Designing a minibinder against a PadR-family regulator

A binder at this site has to cover oily side chains that lie among lysines, glutamates and exposed backbone, all of which are costly to strip of water. The target was a PadR N-terminal domain-containing transcription regulator from Eubacteriales, and the binder was a three-helix protein of 67 residues.

Target sequence: MRAQNNFKKGAVEMLLLHLLKEKGDCYGYQMSQLIKNISAGYLIIPEGSMYPALYKLIEKGYITDYKKQVGKRMVRVYYHIEAAGEERLSGLIQEYYETNKKIEKILEFDFCNENAEDEEKEYE

Starting binder: GDDDESEKSKVQLFFVQGAIKKFVERRKGKISDKDIEKKSSAIADVFGDDSLYDDLKSMFLKLRDEQ

Backbone model:
Amino acid sequence: MRAQNNFKKGAVEMLLLHLLKEKGDCYGYQMSQLIKNISAGYLIIPEGSMYPALYKLIEKGYITDYKKQVGKRMVRVYYHIEAAGEERLSGLIQEYYETNKKIEKILEFDFCNENAEDEEKEYE
Amino acid sequence: GDDDESEKSKVQLFFVQGAIKKFVERRKGKISDKDIEKKSSAIADVFGDDSLYDDLKSMFLKLRDEQ
Repeated sequence: MRAQNNFKKGAVEMLLLHLLKEKGDCYGYQMSQLIKNISAGYLIIPEGSMYPALYKLIEKGYITDYKKQVGKRMVRVYYHIEAAGEERLSGLIQEYYETNKKIEKILEFDFCNENAEDEEKEYE
Repeated sequence: GDDDESEKSKVQLFFVQGAIKKFVERRKGKISDKDIEKKSSAIADVFGDDSLYDDLKSMFLKLRDEQ
């Protein structure tokens, strides 16, 4: 059994909640484009992953959805972050900081001193 | 399902990329291959996701080469 890392389990959730808090209400395609733009193309969240994540957030009461008529015959589904979602986001951000601390400790640890001790001149 | 684990992994890498970049820049790329492998393995363990190892190793190597 692997150790549970709460940041991993909540990373997509944090991204979606953060986007709704910072940009306001969005519809699904708009969210996928914003994620792609913010990450300079690195993150592309497919519809098969994004919409199930959004529905789980609705089930937990973190966001709501609503329909908005756009044009004469088109209806879009917008998402709105609720107060419970903002509280969830704060907890997710804290878990991110705790995970980042673990990563920083790993980065600062010197695993391989065998070649770095008296042979430092070789790195010139 | 199984397909959304890859998306979580990519989001995780996006969030940690900055810390790794700052570290490699601070060291001016002075990190050994062995240290990169150990750090990549340890970070993958923090996320509980062994599939991240190759991506993390590639990220370190690329950033080191850019120095």

All structures and binding outcomes here were computed, and none was measured. Each mutant was compared with the parent sequence, the best design up to that point. Residues belong to the binder unless marked as the target's.

The first mutant carried Q12M in helix 1, where glutamine lay against target F7 and K8. For binding the target, Q12M was predicted to be beneficial, and it entered the parent sequence. Methionine kept both partners, and F47 gained contact with target N5. A nonpolar side chain probably suited the aromatic ring and the lysine's hydrocarbon stem better than an amide did.

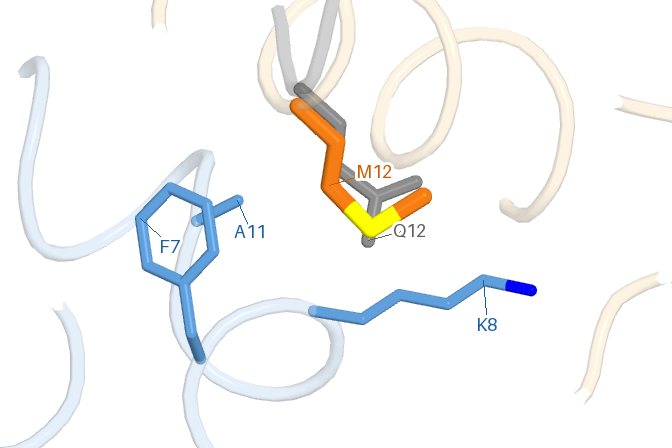
Q12M beside target F7, K8 and A11, with the old side chain gray, the new one orange and target residues blue. Throughout, dashed lines are the polar contacts of just the one model drawn; some don't hold up in repeat predictions, and the text doesn't count them.

Next came F15W, I20F and F23L in helix 1. F15 had rested on target F7, M14 and Y96, while I20 grazed target L107 and F23 pressed against it. The computed call was worse. W15 lost target M14, and F60 in helix 3 lost target L107. The resized side chains may have fitted less snugly, though none was tested alone.

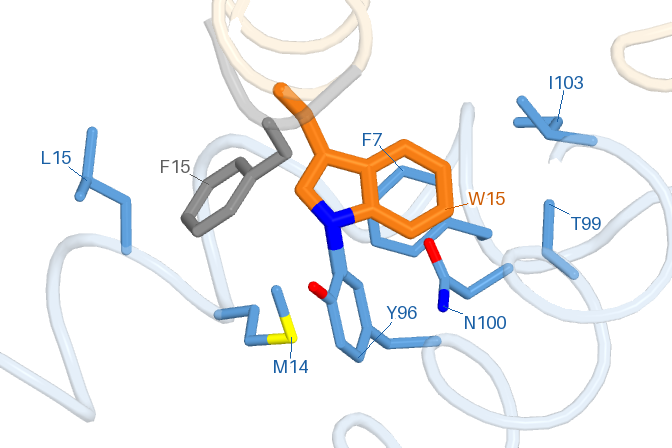
F15W among target F7, M14, L15 and Y96.

S9K, F15L and D35E changed a serine that brushed target K8, the same phenylalanine, and a helix 2 aspartate that hydrogen-bonded to the target F111 backbone near target D110. With these substitutions, the complex was expected to form as readily, so the parent stayed. L15 kept the ring's partners and added a backbone hydrogen bond to target Y96, suggesting that aromaticity was dispensable there. K9 and E35 made no lasting contact.

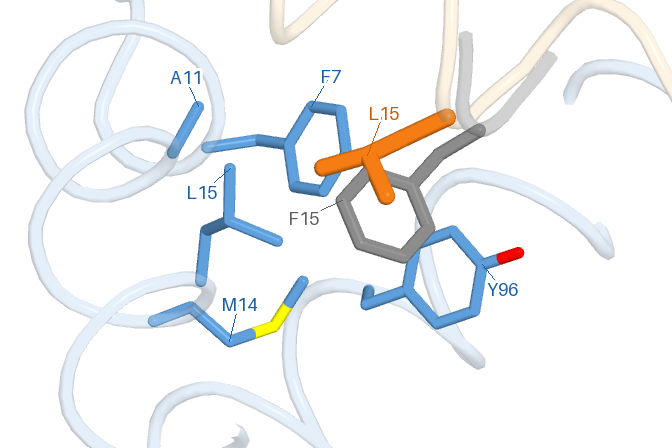
F15L with target F7, M14 and Y96.

K10H replaced a helix 1 lysine that only skimmed target L43. For this mutant, the modelled interface bound no differently, and the substitution was not kept. Histidine lightly touched target Y42 and L43, and F47 lost target F7. Position 10 was probably too peripheral to matter much.

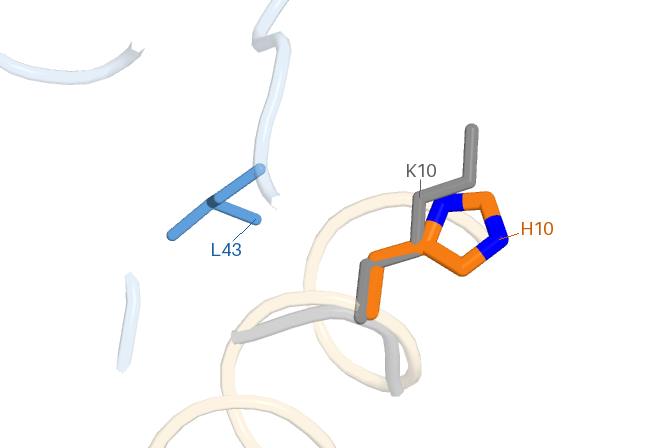
K10H near target L43.

F15W was then paired with F47Y, altering the ring on target F7, M14 and Y96 and a helix 2 ring on target N5, F7, T99 and I103. Owing to the pair, the complex was predicted to weaken. W15 added target L15, whereas Y47 lost target N5 and I103. Both mutants containing W15 had fared worse, which cast suspicion on its bulk without isolating it.

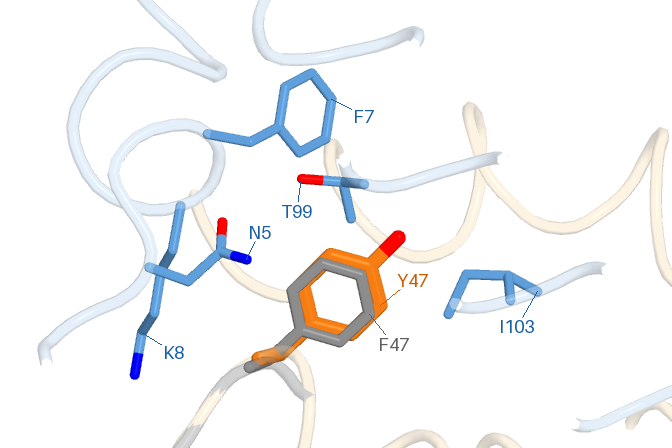
F47Y amid target N5, F7, T99 and I103.

I43E changed a helix 2 isoleucine seated on target I103 and I106. As far as predicted binding went, it was severely detrimental. The binder could no longer be placed reliably on the target. The likely cause was a carboxylate facing hydrocarbon, which offers nothing to replace the water that a charge sheds on burial.

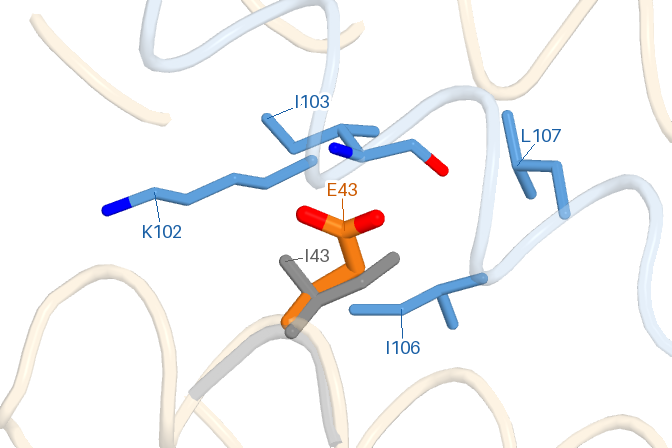
I43E overlaid on the parent's pose, with target I103, I106 and L107.

In the E5D and K34R mutant, both charges were conserved. E5, in the opening loop, had hydrogen-bonded to target Q4 and formed a salt bridge with target K8, while K34 in helix 2 touched target C112. The prediction showed no difference, and the parent stood. R34 kept its partner and D5 kept only the hydrogen bond, so that salt bridge apparently contributed little.

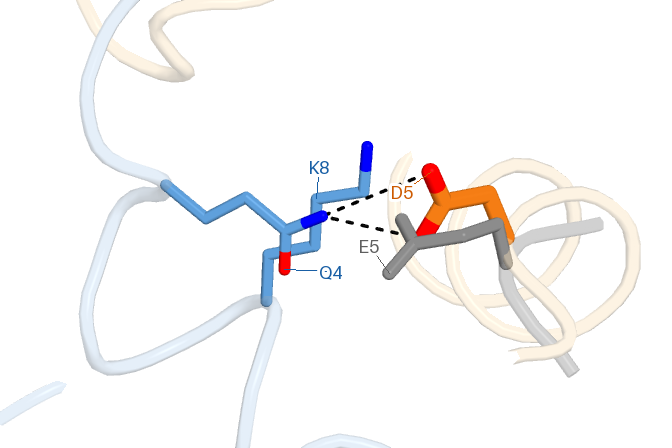
E5D with target Q4 and K8.

D49Y replaced another salt-bridge partner of target K8, in the loop after helix 2. With this substitution, the complex was expected to form less readily. Tyrosine leaned on the lysine but could not pair with its charge, and F47 lost target N5. This ion pair seemed to matter more than the one from position 5.

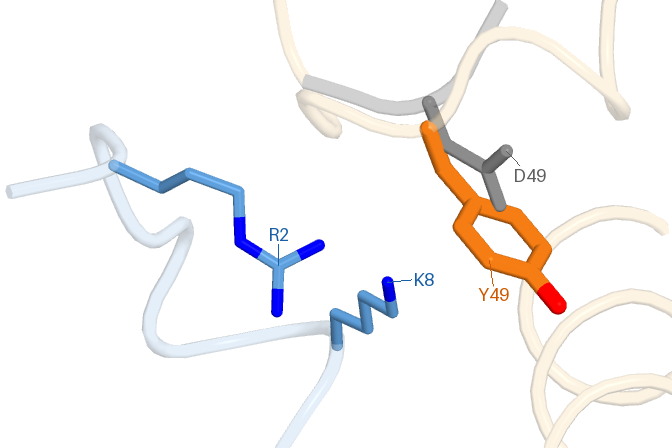
D49Y beside target R2 and K8.

D35W was combined with I43E, changing the aspartate by target D110 and F111 and the isoleucine on target I103 and I106. This mutant was predicted to bind far worse. No dependable bound arrangement emerged. Since I43E had done the same alone, little could be learned about W35.

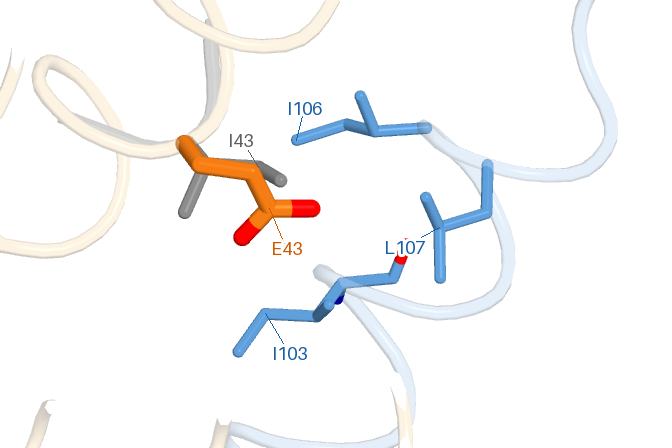
I43E superimposed on the parent's pose, near target I103, I106 and L107.

K8A, I43M and F47Y followed. Binder K8 in helix 1 had grazed target K8, K9, A11 and V12, while I43 and F47 shared target I103 among their partners. The modelled complex stayed about as strong as before, and the parent was retained. A8 touched target K8, M43 held target I103 and I106, and Y47 this time kept target I103. Position 43 apparently accepted another flexible, nonpolar side chain, although opposing effects could have cancelled.

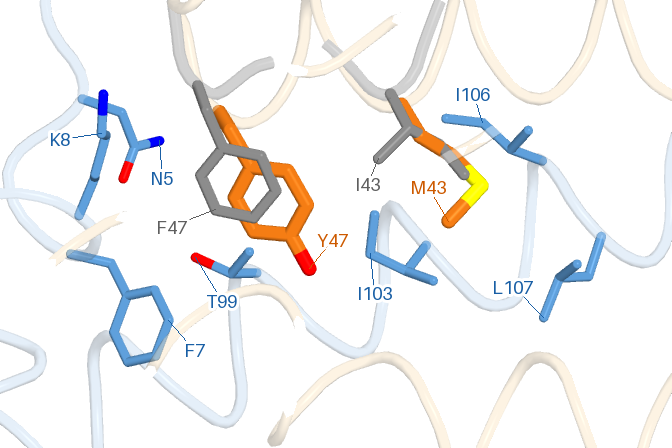
F47Y and I43M with target F7, T99, I103 and I106.

F14N and I43W altered a helix 1 ring lying on target I38, S39 and L43, along with the isoleucine on target I103 and I106. For predicted binding, the pair was strongly detrimental. The model gave no trustworthy placement. Lost nonpolar cover at position 14, crowding at 43, or both could have been responsible.

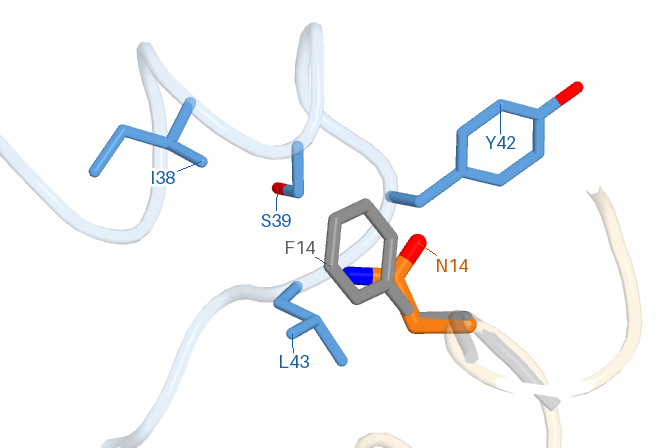
F14N laid onto the parent's pose, with target I38, S39, Y42 and L43.

F14D, F23W and A42G changed that same ring, the ring on target L107, and a helix 2 alanine against target I106. The computed verdict was far worse. Again the binder's position was uncertain. A charge beside target I38 and L43 was a plausible cause, but tryptophan could have crowded its site and glycine could have loosened the helix.

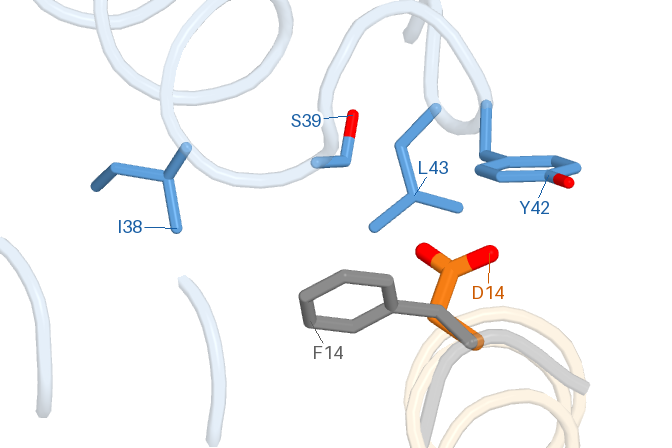
F14D overlaid on the parent's pose, with target I38, S39, Y42 and L43.

K8W, V11I and K38Y involved the lysine loosely touching target K8, K9, A11 and V12, a helix 1 valine on target A11, L15 and L43, and a helix 2 lysine on target F111. After these substitutions, the complex was expected to form less readily. The binder shifted, leaving W8 without a steady partner, I11 just brushing target A11, and Y38 on target F109. Added bulk may have kept helix 1 from seating as before.

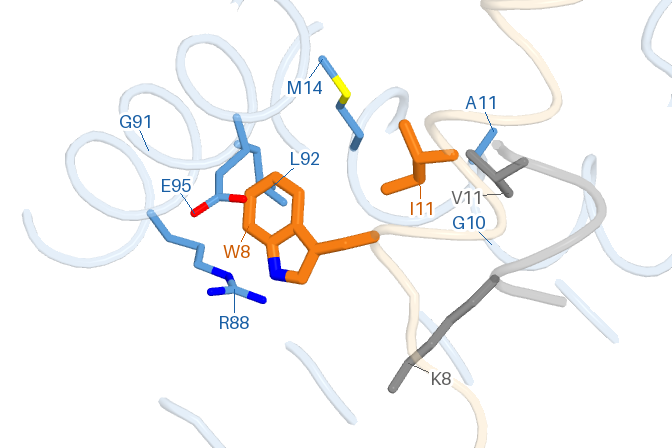
V11I and K8W near target G10, A11 and M14, with the parent laid onto the new pose.

K8E and A19L changed the same loosely placed lysine and a helix 1 alanine that scarcely reached target N100, I103, E104 and L107. This mutant was predicted to bind better and became the parent sequence. E8 lay against target V12 and hydrogen-bonded to the backbone of target A11 and V12, while L19 settled on target N100 and I103. A carboxylate can accept hydrogen bonds from backbone amides, and leucine probably filled a gap, so either or both could have helped.

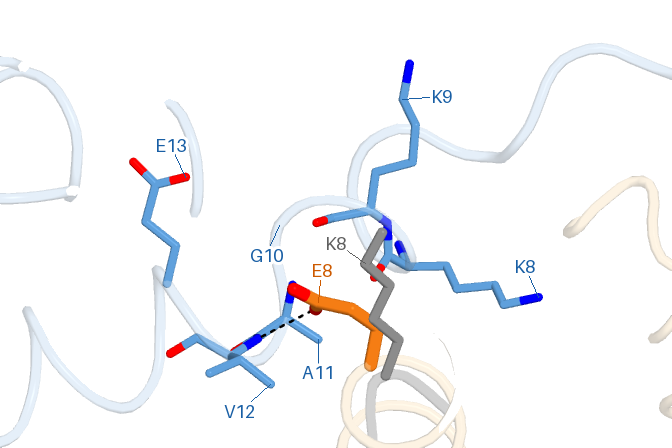
K8E beside target K8, K9, A11 and V12.

E7A, M12I and Q17R all lay in helix 1. E7 had contacted target P46 and S49, M12 sat on target F7 and K8, and Q17 grazed target Y42. Owing to these substitutions, the modelled complex strengthened, and all three were carried forward. R17 lay against target Y42 and hydrogen-bonded to it, I12 kept methionine's partners, and A7 made only glancing contacts. Arginine's reach offered a plausible explanation, but its share was not isolated.

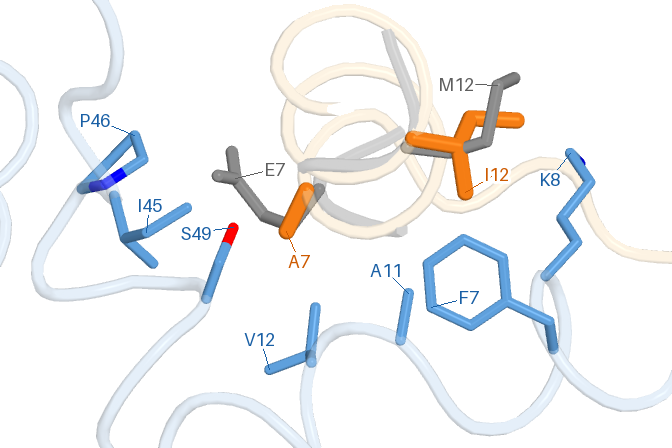
M12I and E7A with target F7, K8, P46 and S49.

D4E, E8Q and D35E changed a loop aspartate with no steady partner, the glutamate on target V12, and the aspartate near target D110. Their predicted effect on binding was neutral, and they were not kept. E4 formed a salt bridge with target K56 and E35 was no longer close to the like charge, so the contacts did not explain the lack of gain. Q8 hydrogen-bonded to the backbone of target K9, A11 and V12, suggesting that position 8 did not require a charge.

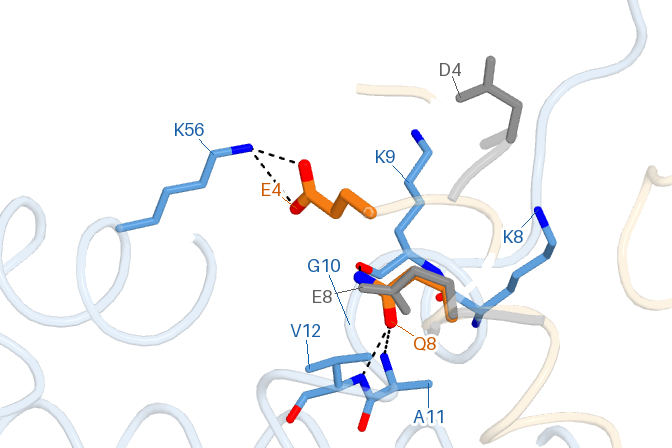
E8Q and D4E with target K9, A11, V12 and K56.

The best design carried E7A, K8E, Q12I, Q17R and A19L, and was predicted to bind far better than the starting binder.

Final sequence: GDDDESAESKVILFFVRGLIKKFVERRKGKISDKDIEKKSSAIADVFGDDSLYDDLKSMFLKLRDEQ

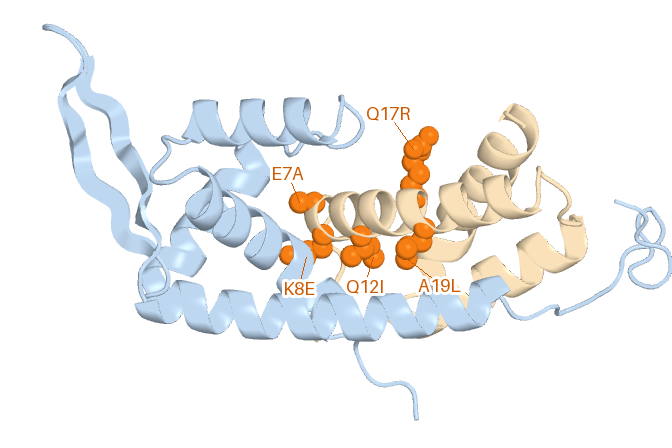
The final complex, with the target pale blue, the binder pale orange and side chains that differ from the start as orange spheres.

Overall, the predictions favored a nonpolar face spread over helices 1 and 2. V11 and F14 covered target L43; I12, F15 and F47 surrounded target F7; and L19, F23, A42 and I43 lined the strip formed by target I103, I106 and L107. Around that face they favored an acid at position 49 for target K8 and, on the evidence of combined substitutions, a hydrogen-bond acceptor at 8 and arginine at 17 for target Y42. They most clearly disfavored glutamate at 43. Polar replacements for F14, tryptophan at 15 or 43, and extra bulk at 8 and 11 also looked worth avoiding, although each was tested only alongside other changes.